# Fitting a nanobody to the helices of FAM136A

This site on protein FAM136A poses a mixed chemical problem. Its helices display valines and leucines among glutamines and acidic residues, so a binder must cover nonpolar surface without leaving buried polar groups short of partners.

Target sequence: MAELQQLRVQEAVDSMVKSLERENIRKMQGLMFRCSANCCEDSQASMQQVHQCIERCHAPLAQAQALVTTELEKFQDRLARCTMHCNDKAKDSIDAGSKELQVKRQLESCVTKCVDDHMHLIPTMTKKMKESLLSIGK

Starting nanobody: EVQLVESGGGLVQPGGSLTLSCAASGFTFRYFNMAWYRQAPGKKRELVAAITMGGRTTYMDSVKGRFTISRDNAKNSVYLQMNSLRAEDTAVYYCARSLLIYLDPESWGQGTLVTVSS

The predicted pose of the binder on its target:
């Protein structure tokens, strides 16, 4: 049961990151390559100036990838703390003498609630990330 | 579909070294945590090392200072450098993708066997 709930979240995150890549990141990667090609067209630029120009062209994509990583890490940390609390309650119940089957059912219910609550955050997180991605390069 | 393919296992003498590799496909590798687990005969799988999408690493106590986990997002790969190998390191090593490192991973590779014996 807990494994199925973790899989639900992982599949949702997979779908979200594929959407962000297709709709936002891939476009930025294309812009990065066109920007880099333009750097090479200045016949008056030194080799060092061309290299520095190209490095600046890569910055927006790097920012975008870091932004998505940061937001996903925050989401994972919140979910991890929620499920850690469930595990702590289960340990407390076992130490207090509760039956193992009852504790297992309580743990599974607790983890299911953690997952359900965090699944509700995914649309807001996605919207926030898309808005932040659009502001990169300004 | 998530696929994880381990390689680099083999027979090595105590004190030797091996590098394990894991090639990942079917998901956006950069945005997921990765880990190496191992399972010796008759024992449960245990976490050996983990690396977050941001690059933070953790290790089980018995391998700290001997093993190094790393990832290469351009190659969709995760690696485990194993040095100063001991007989107790003998196991099948599995690459795993996980959202929560301390829960069992949802996706596993087929494993690569590491045998440490003289």
């Amino acid at each position: 049961m807990a494994e199925l709930q973790q899989l639900r979240v992982q599949e949702a995150v997979d779908s979200m990151v594929k959407s962000l890549e297709r709709e936002n990141i891939r476009k930025m990667q294309g812009l990065m390559f066109r920007c880099s090609a333009n750097c090479c067209e200045d016949s008056q630029a030194s080799m060092q100036q061309v290299h520095q120009c190209i490095e600046r062209c890569h910055a927006p994509l790097a920012q975008a990838q870091a932004l998505v990583t940061t937001e996903l890490e925050k989401f994972q940390d919140r979910l991890a703390r929620c499920t850690m609390h469930c595990n702590d309650k289960a340990k407390d119940s076992i130490d207090a003498g509760s039956k193992e089957l009852q504790v297992k059912r309580q743990l599974e219910s607790c983890v299911t609630k953690c997952v359900d609550d965090h699944m509700h955050l995914i649309p807001t997180m996605t919207k926030k990330m898309k808005e932040s991605l659009l502001s990169i390069g300004k | 579909e998530v696929q994880l393919v381990e390689s680099g296992g083999g027979l090595v003498q105590p004190g030797g070294s091996l590098t394990l590799s894991c090639a990942a496909s079917g998901f956006t590798f950069r945005y997921f945590n990765m880990a190496w687990y191992r399972q010796a005969p008759g024992k449960k799988r245990e976490l050996v090392a983990a690396i977050t999408m941001g690059g933070r690493t953790t290790y089980m106590d018995s391998v700290k200072g001997r093993f190094t986990i790393s990832r290469d997002n351009a190659k969709n790969s995760v690696y485990l450098q194993m040095n100063s190998l001991r007989a107790e390191d003998t196991a099948v090593y599995y690459c795993a993708r996980s959202l929560l490192i301390y829960l069992d991973p949802e996706s596993w590779g087929q494993g690569t066997l590491v045998t440490v014996s003289s």

None of these nanobodies has been made or assayed; all structures and outcomes are computed. Each trial alters the baseline, the best design so far. Numbering runs sequentially along each chain, not by an antibody scheme. Target residues are labelled as such, and all others belong to the nanobody, whose binding loops are CDR1, CDR2 and CDR3.

## Trial 1

Is binding to the target weaker or stronger after Y102G?

Prediction: Neither; essentially the same. In CDR3, Y102 hydrogen-bonds to target T83 and rests against target M84. Glycine keeps neither contact, while D104 gains a backbone hydrogen bond to target Q6. Either the tyrosine contributes little or the new bond offsets its loss. The starting design remains the baseline.

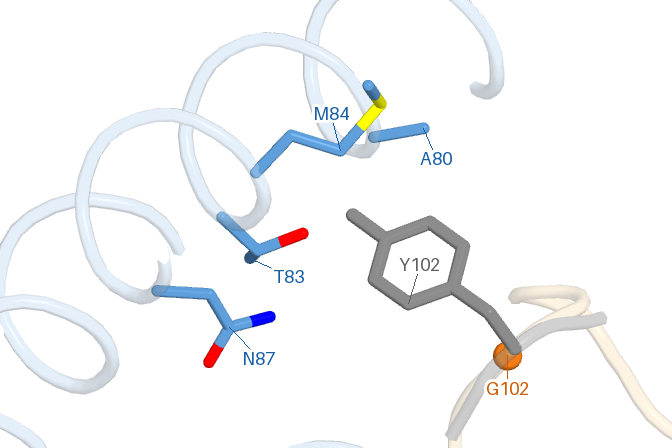
Y102G beside target T83 and M84, with the old side chain gray, the new residue orange and target residues blue. These views use one predicted model apiece and draw its polar contacts as dashes; the description keeps to bonds found in a majority of the models.

## Trial 2

Do Y31H, T52H and M53R together improve binding?

Prediction: No, they bring a large regression. In the baseline, Y31 of CDR1 covers target V17, V68 and L72. In CDR2, M53 lies against target T69, L72 and E73, and T52 grazes that glutamate. The variant has no reliable modelled placement. Bringing polar side chains to a largely nonpolar patch may be responsible, but no one substitution can be blamed. None is kept.

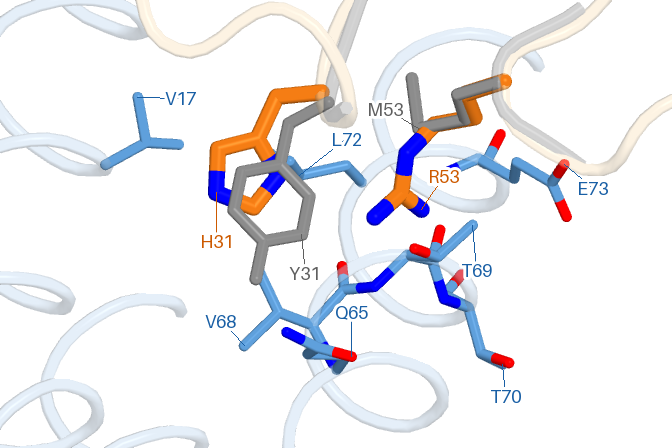
Y31H and M53R, laid onto the baseline pose, near target V17, V68, L72 and E73.

## Trial 3

Is the nanobody a worse binder than the baseline after Y31G and R56E?

Prediction: Yes, far worse. Glycine removes the ring that covers target V17, V68 and L72. In CDR2, R56E puts a negative charge where arginine forms a salt bridge with target E73. Lost packing and repulsion are both plausible causes, though the variant's position is too uncertain to reveal new contacts. The baseline stands.

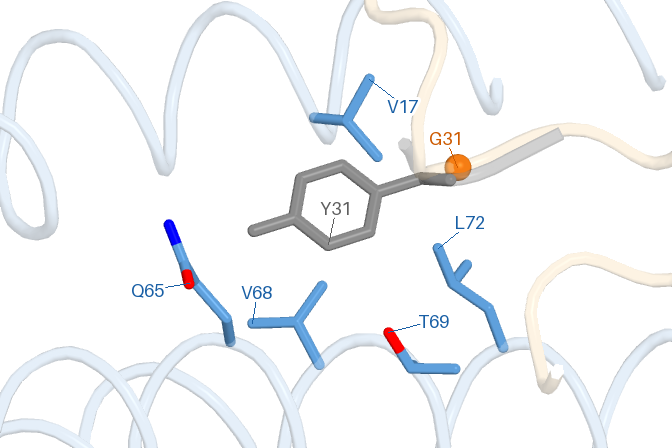
Y31G, superimposed on the baseline pose, with target V17, V68 and L72.

## Trial 4

Does binding get worse or better with Y31L, L100V and Y102F?

Prediction: Much worse, most likely. Leucine replaces the ring at 31, valine shortens the CDR3 side chain touching target L79 and A80, and phenylalanine lacks the hydroxyl for bonding to target T83. Again no dependable arrangement emerges, and the substitutions are dropped. Every variant so far without a reliable placement replaces Y31, which suggests that its ring matters without isolating the effect.

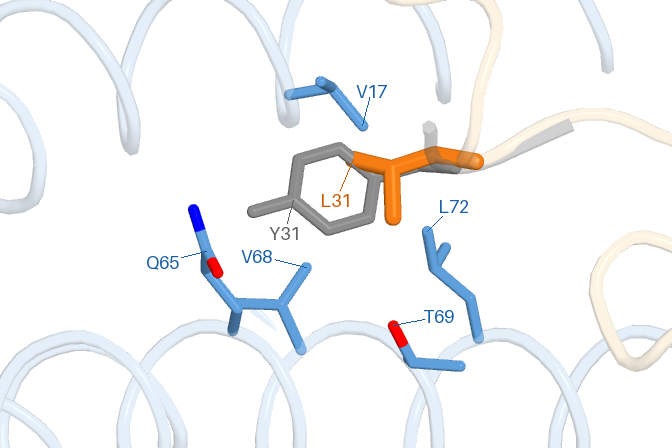
Y31L with target V17, V68 and L72.

## Trial 5

Is the T28S variant going to bind the target worse?

Prediction: No, better. Serine in CDR1 preserves threonine's contact with target V17 and adds a hydrogen bond to target E21. Y31 also meets that glutamate, and D104 gains a backbone hydrogen bond to target Q6. Both side chains carry a hydroxyl, so shedding the methyl group may let it find a better orientation. T28S joins the baseline.

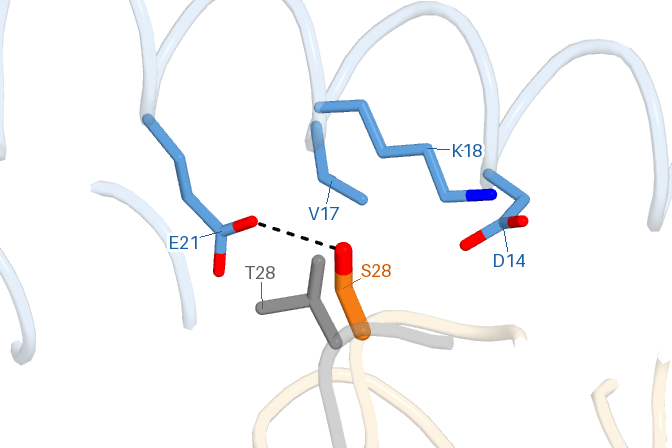
T28S among target D14, V17, K18 and E21.

## Trial 6

Is binding weaker or stronger after L100D and E106A?

Prediction: Stronger. D100 retains leucine's contacts with target L79 and A80, adding a hydrogen bond to target T83 and a backbone one to target Q6. Further along CDR3, A106 still touches target L7 and now meets target E3, while R97 gains a salt bridge with target E11. The added polar bonds may help, as may removing an acid near target E3. Both substitutions are carried forward, their separate contributions unknown.

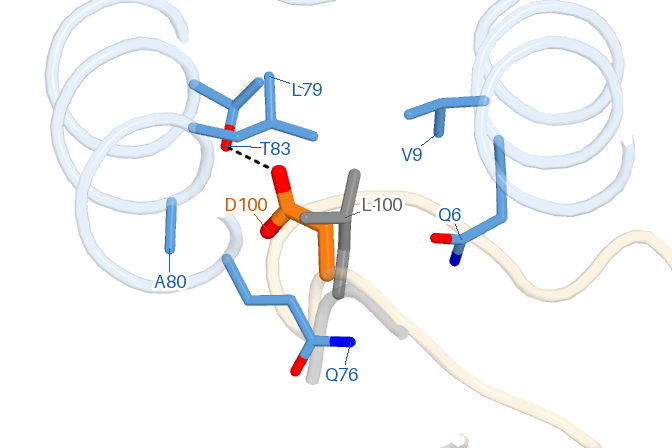
L100D with target Q6, L79, A80 and T83.

## Trial 7

Does R56H represent an improvement in binding?

Prediction: No; binding is neither better nor worse. Arginine's salt bridge with target E73 disappears, and histidine finds no lasting partner. The bridge seems to add little, as is common when water competes for charged groups. The baseline keeps R56.

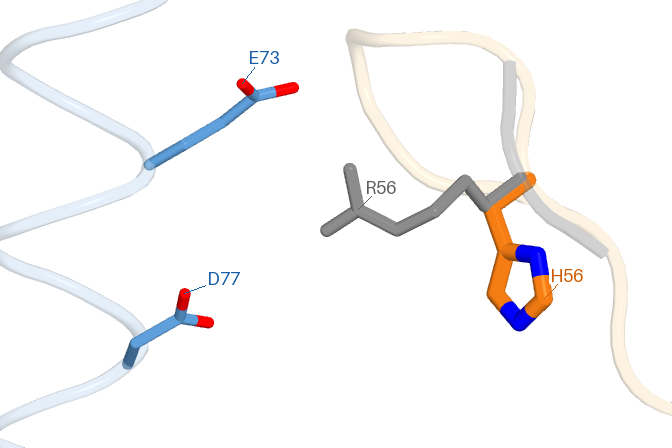
R56H near target E73 and D77.

## Trial 8

Is the nanobody a worse binder than the baseline after F27R and L103W?

Prediction: Yes, by a wide margin. F27 in CDR1 only brushes target D14 and K18, whereas arginine brings a positive charge close to target R26. S28 and Y31 both lose hold of target E21. In CDR3, W103 keeps leucine's packing with target Q6 and T83 and hydrogen-bonds to the latter, but loses target V111 and a backbone bond to target Q6. Repulsion and a disturbed CDR1 could explain the drop, though tryptophan's bulk may contribute. Neither is kept.

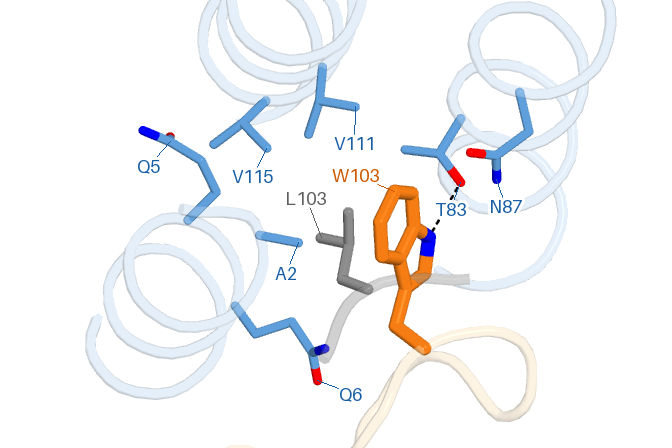
L103W with target Q6, T83 and V111.

## Trial 9

Does binding get worse or better with Y31F?

Prediction: Most likely neither. Phenylalanine holds tyrosine's contacts with target V17, E21, V68 and L72 and also reaches target I25. Elsewhere, R97 switches its salt bridge from target E11 to target D14. The hydroxyl appears dispensable while the ring remains. Y31 stays in the baseline.

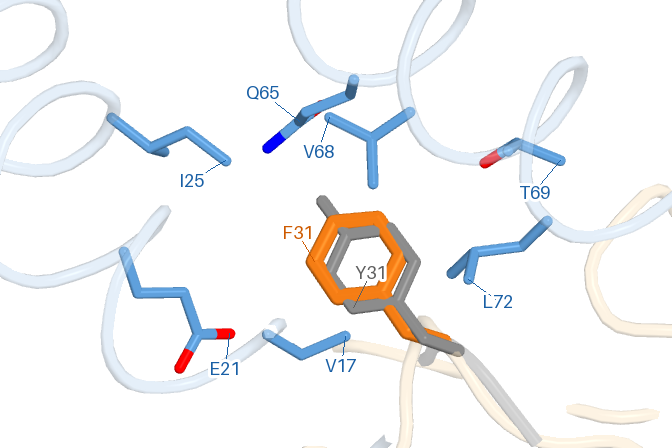
Y31F among target V17, E21, I25, V68 and L72.

## Trial 10

Is a variant with L99W and A106V going to bind worse?

Prediction: No, about equally. L99 in CDR3 sits against target V9, Q10, V13 and Q76. Tryptophan gives up target Q10, reaches target L72 and F75, and moves a backbone bond from target Q6 to target Q76. V106 adds target Q6 to alanine's contacts. S28 and R97 lose backbone bonds, so gains and losses may cancel. The baseline is unchanged.

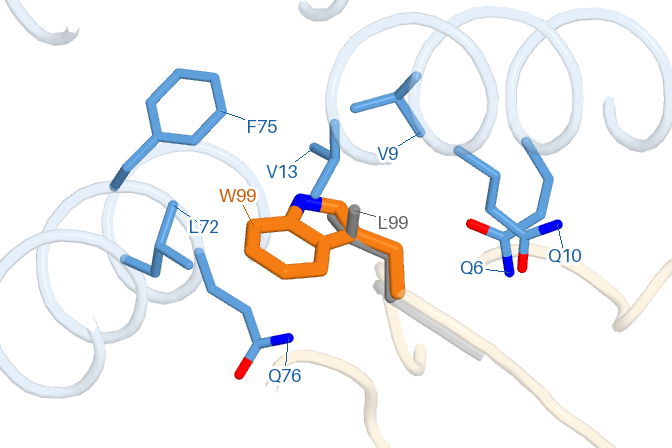
L99W with target V9, V13, L72, F75 and Q76.

## Trial 11

Is binding weaker or stronger after D104Y and A106R?

Prediction: Weaker. Y104 removes a CDR3 negative charge beside target E3 while still touching it. R106 keeps alanine's contacts and forms a salt bridge with the same glutamate. Both look favorable, and only the packing of L99 against target Q10 is lost, so the contacts do not readily explain the result. The pair is set aside.

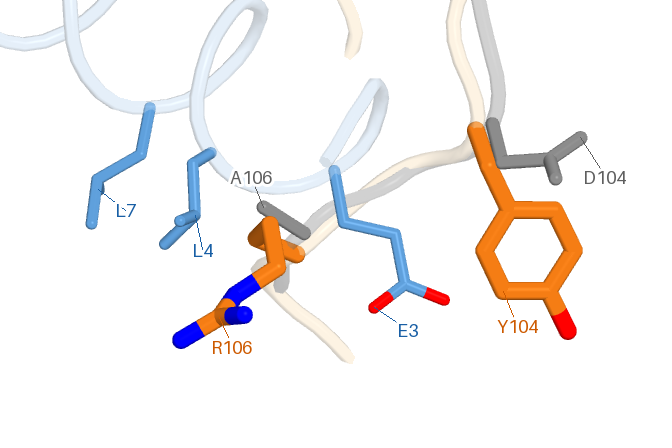
D104Y and A106R near target E3, L4 and L7.

## Trial 12

Do F32N and L99T improve binding?

Prediction: No; it stays about level. F32 in CDR1 lies across target Q10, V13 and D14, while asparagine scarcely reaches the last of these. T99 retains only target V9 and Q76. New bonds, from T52 to target E73 and from R97 to target D14, may compensate for the reduced packing. The baseline keeps F32 and L99.

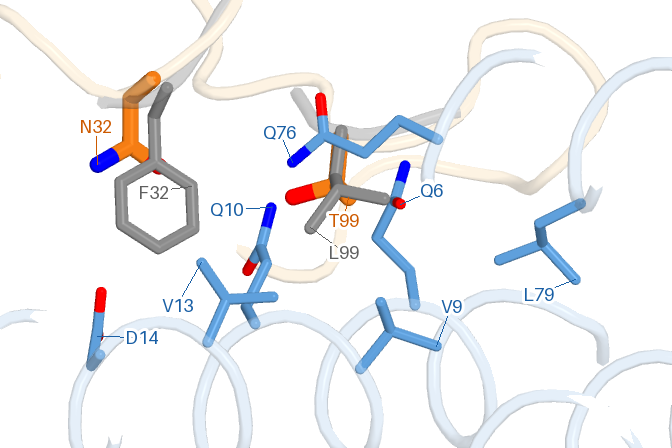
F32N and L99T with target V9, Q10, V13, D14 and Q76.

## Trial 13

Is the nanobody a worse binder than the baseline after T52V, R97T and D100F?

Prediction: Yes, much worse. In CDR3, R97 hydrogen-bonds to target Q10 and pairs with target E11, whereas threonine hardly reaches the glutamine. F100 lies against target Q6, V9 and L79 but forfeits aspartate's hydrogen bonds. Position 52 remains marginal, and CDR1 loses its contacts with target E21. Lost polar bonds are a likely cause, though the substitutions cannot be separated. All are discarded.

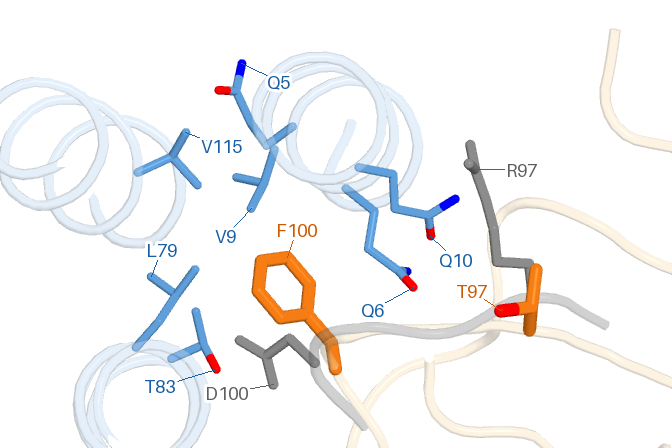
R97T and D100F with target Q6, V9, Q10, L79 and T83.

## Trial 14

Does binding get worse or better with R97D and P105L?

Prediction: Far worse, most likely. D97 still hydrogen-bonds to target Q10 but cannot form arginine's salt bridge with target E11. Both D97 and L105, which replaces a CDR3 proline with little contact, gain backbone bonds to target Q6, while CDR1 again loses target E21. Reversing a charge beside an acidic surface probably hurts, and removing proline may loosen the loop. The baseline holds.

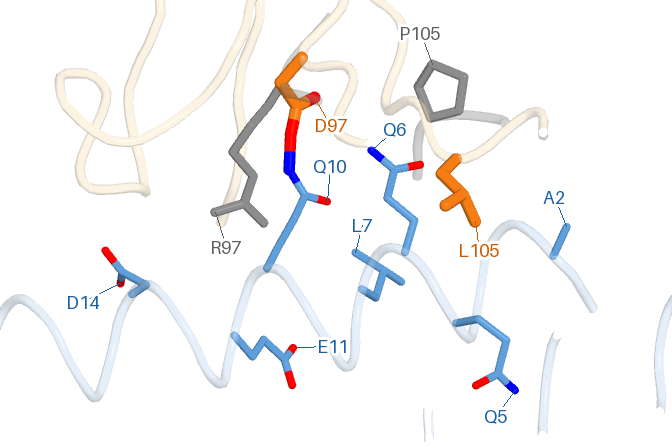
R97D and P105L near target Q6, Q10, E11 and D14.

## Trial 15

Is a variant with Y31W, L103N and D104P going to bind worse?

Prediction: No, better. W31 covers target V17, V68 and L72 as tyrosine does, extends to target Q65 and hydrogen-bonds to target E21. N103 trades leucine's contacts for a hydrogen bond to target T83. P104 removes the acid near target E3 and makes a backbone bond to target Q6. A broader ring, reduced repulsion and a stiffer loop could each contribute. All three enter the baseline.

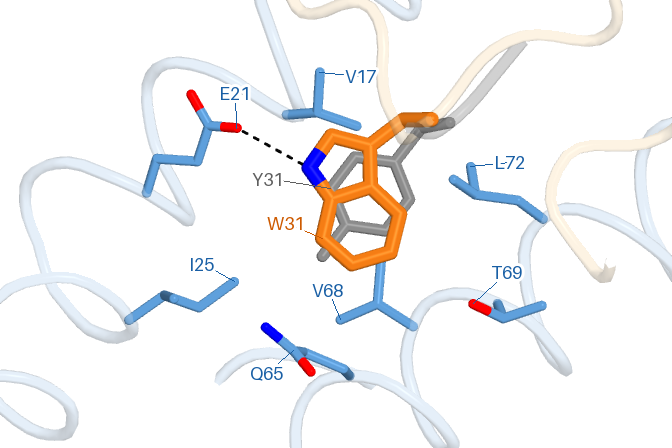
Y31W among target V17, E21, Q65, V68 and L72.

## Trial 16

Is binding weaker or stronger after R56T and R97Q?

Prediction: Weaker. T56 loses the salt bridge with target E73. Q97 still touches target Q10 but loses the bridge with target E11, and S28 no longer bonds to target E21. Since R56H alone changes little in trial 7, losing R97 is the likelier cause. Both arginines stay.

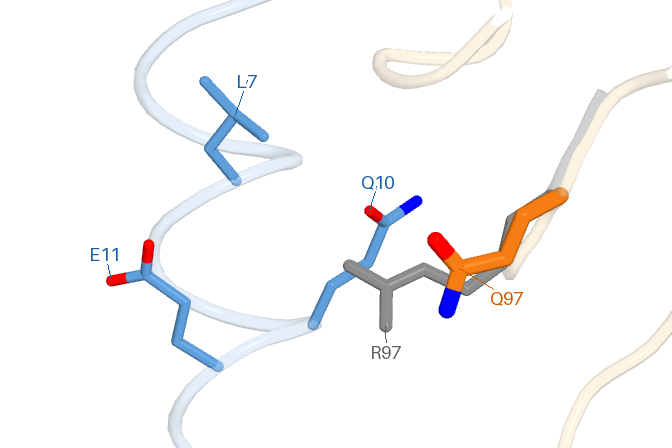
R97Q with target L7, Q10 and E11.

## What this target wants from a binder

The best design is that of trial 15, carrying T28S, Y31W, L100D, L103N, D104P and E106A. Its interface is confidently modelled, and it is predicted to bind far better than the start.

Final nanobody: EVQLVESGGGLVQPGGSLTLSCAASGFSFRWFNMAWYRQAPGKKRELVAAITMGGRTTYMDSVKGRFTISRDNAKNSVYLQMNSLRAEDTAVYYCARSLDIYNPPASWGQGTLVTVSS

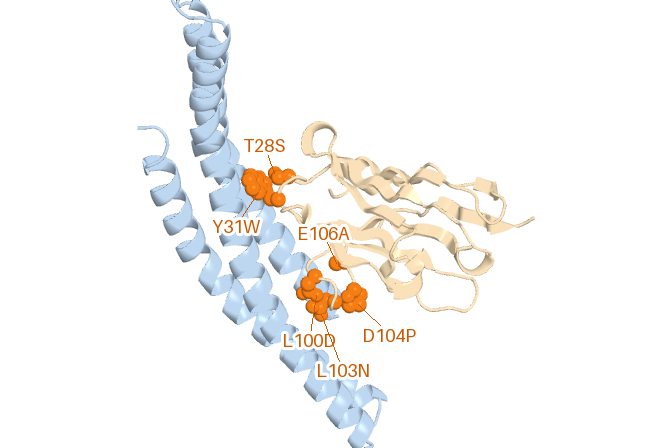
The final complex, with the target pale blue, the nanobody pale orange and side chains that differ from the start as orange spheres.

The predictions favor a large aromatic side chain at 31, covering target V17, V68 and L72, and arginine at 97, beside target Q10, E11 and D14. The case for both rests mainly on combined substitutions. Serine at 28, bonding to target E21, is the only gain isolated in a single substitution.

Elsewhere in CDR3, they favor compact polar residues at 100 and 103 near target T83, with proline at 104 and alanine at 106 replacing acids near target E3, each supported only as part of a group. Positions 32, 56, 99 and 102 touch the target but tolerate some very different side chains.

The predictions weigh against small or strongly polar residues at 31, a neutral or acidic residue at 97, and possibly a positive charge near target R26. Extra packing or an added salt bridge does not by itself ensure better predicted binding.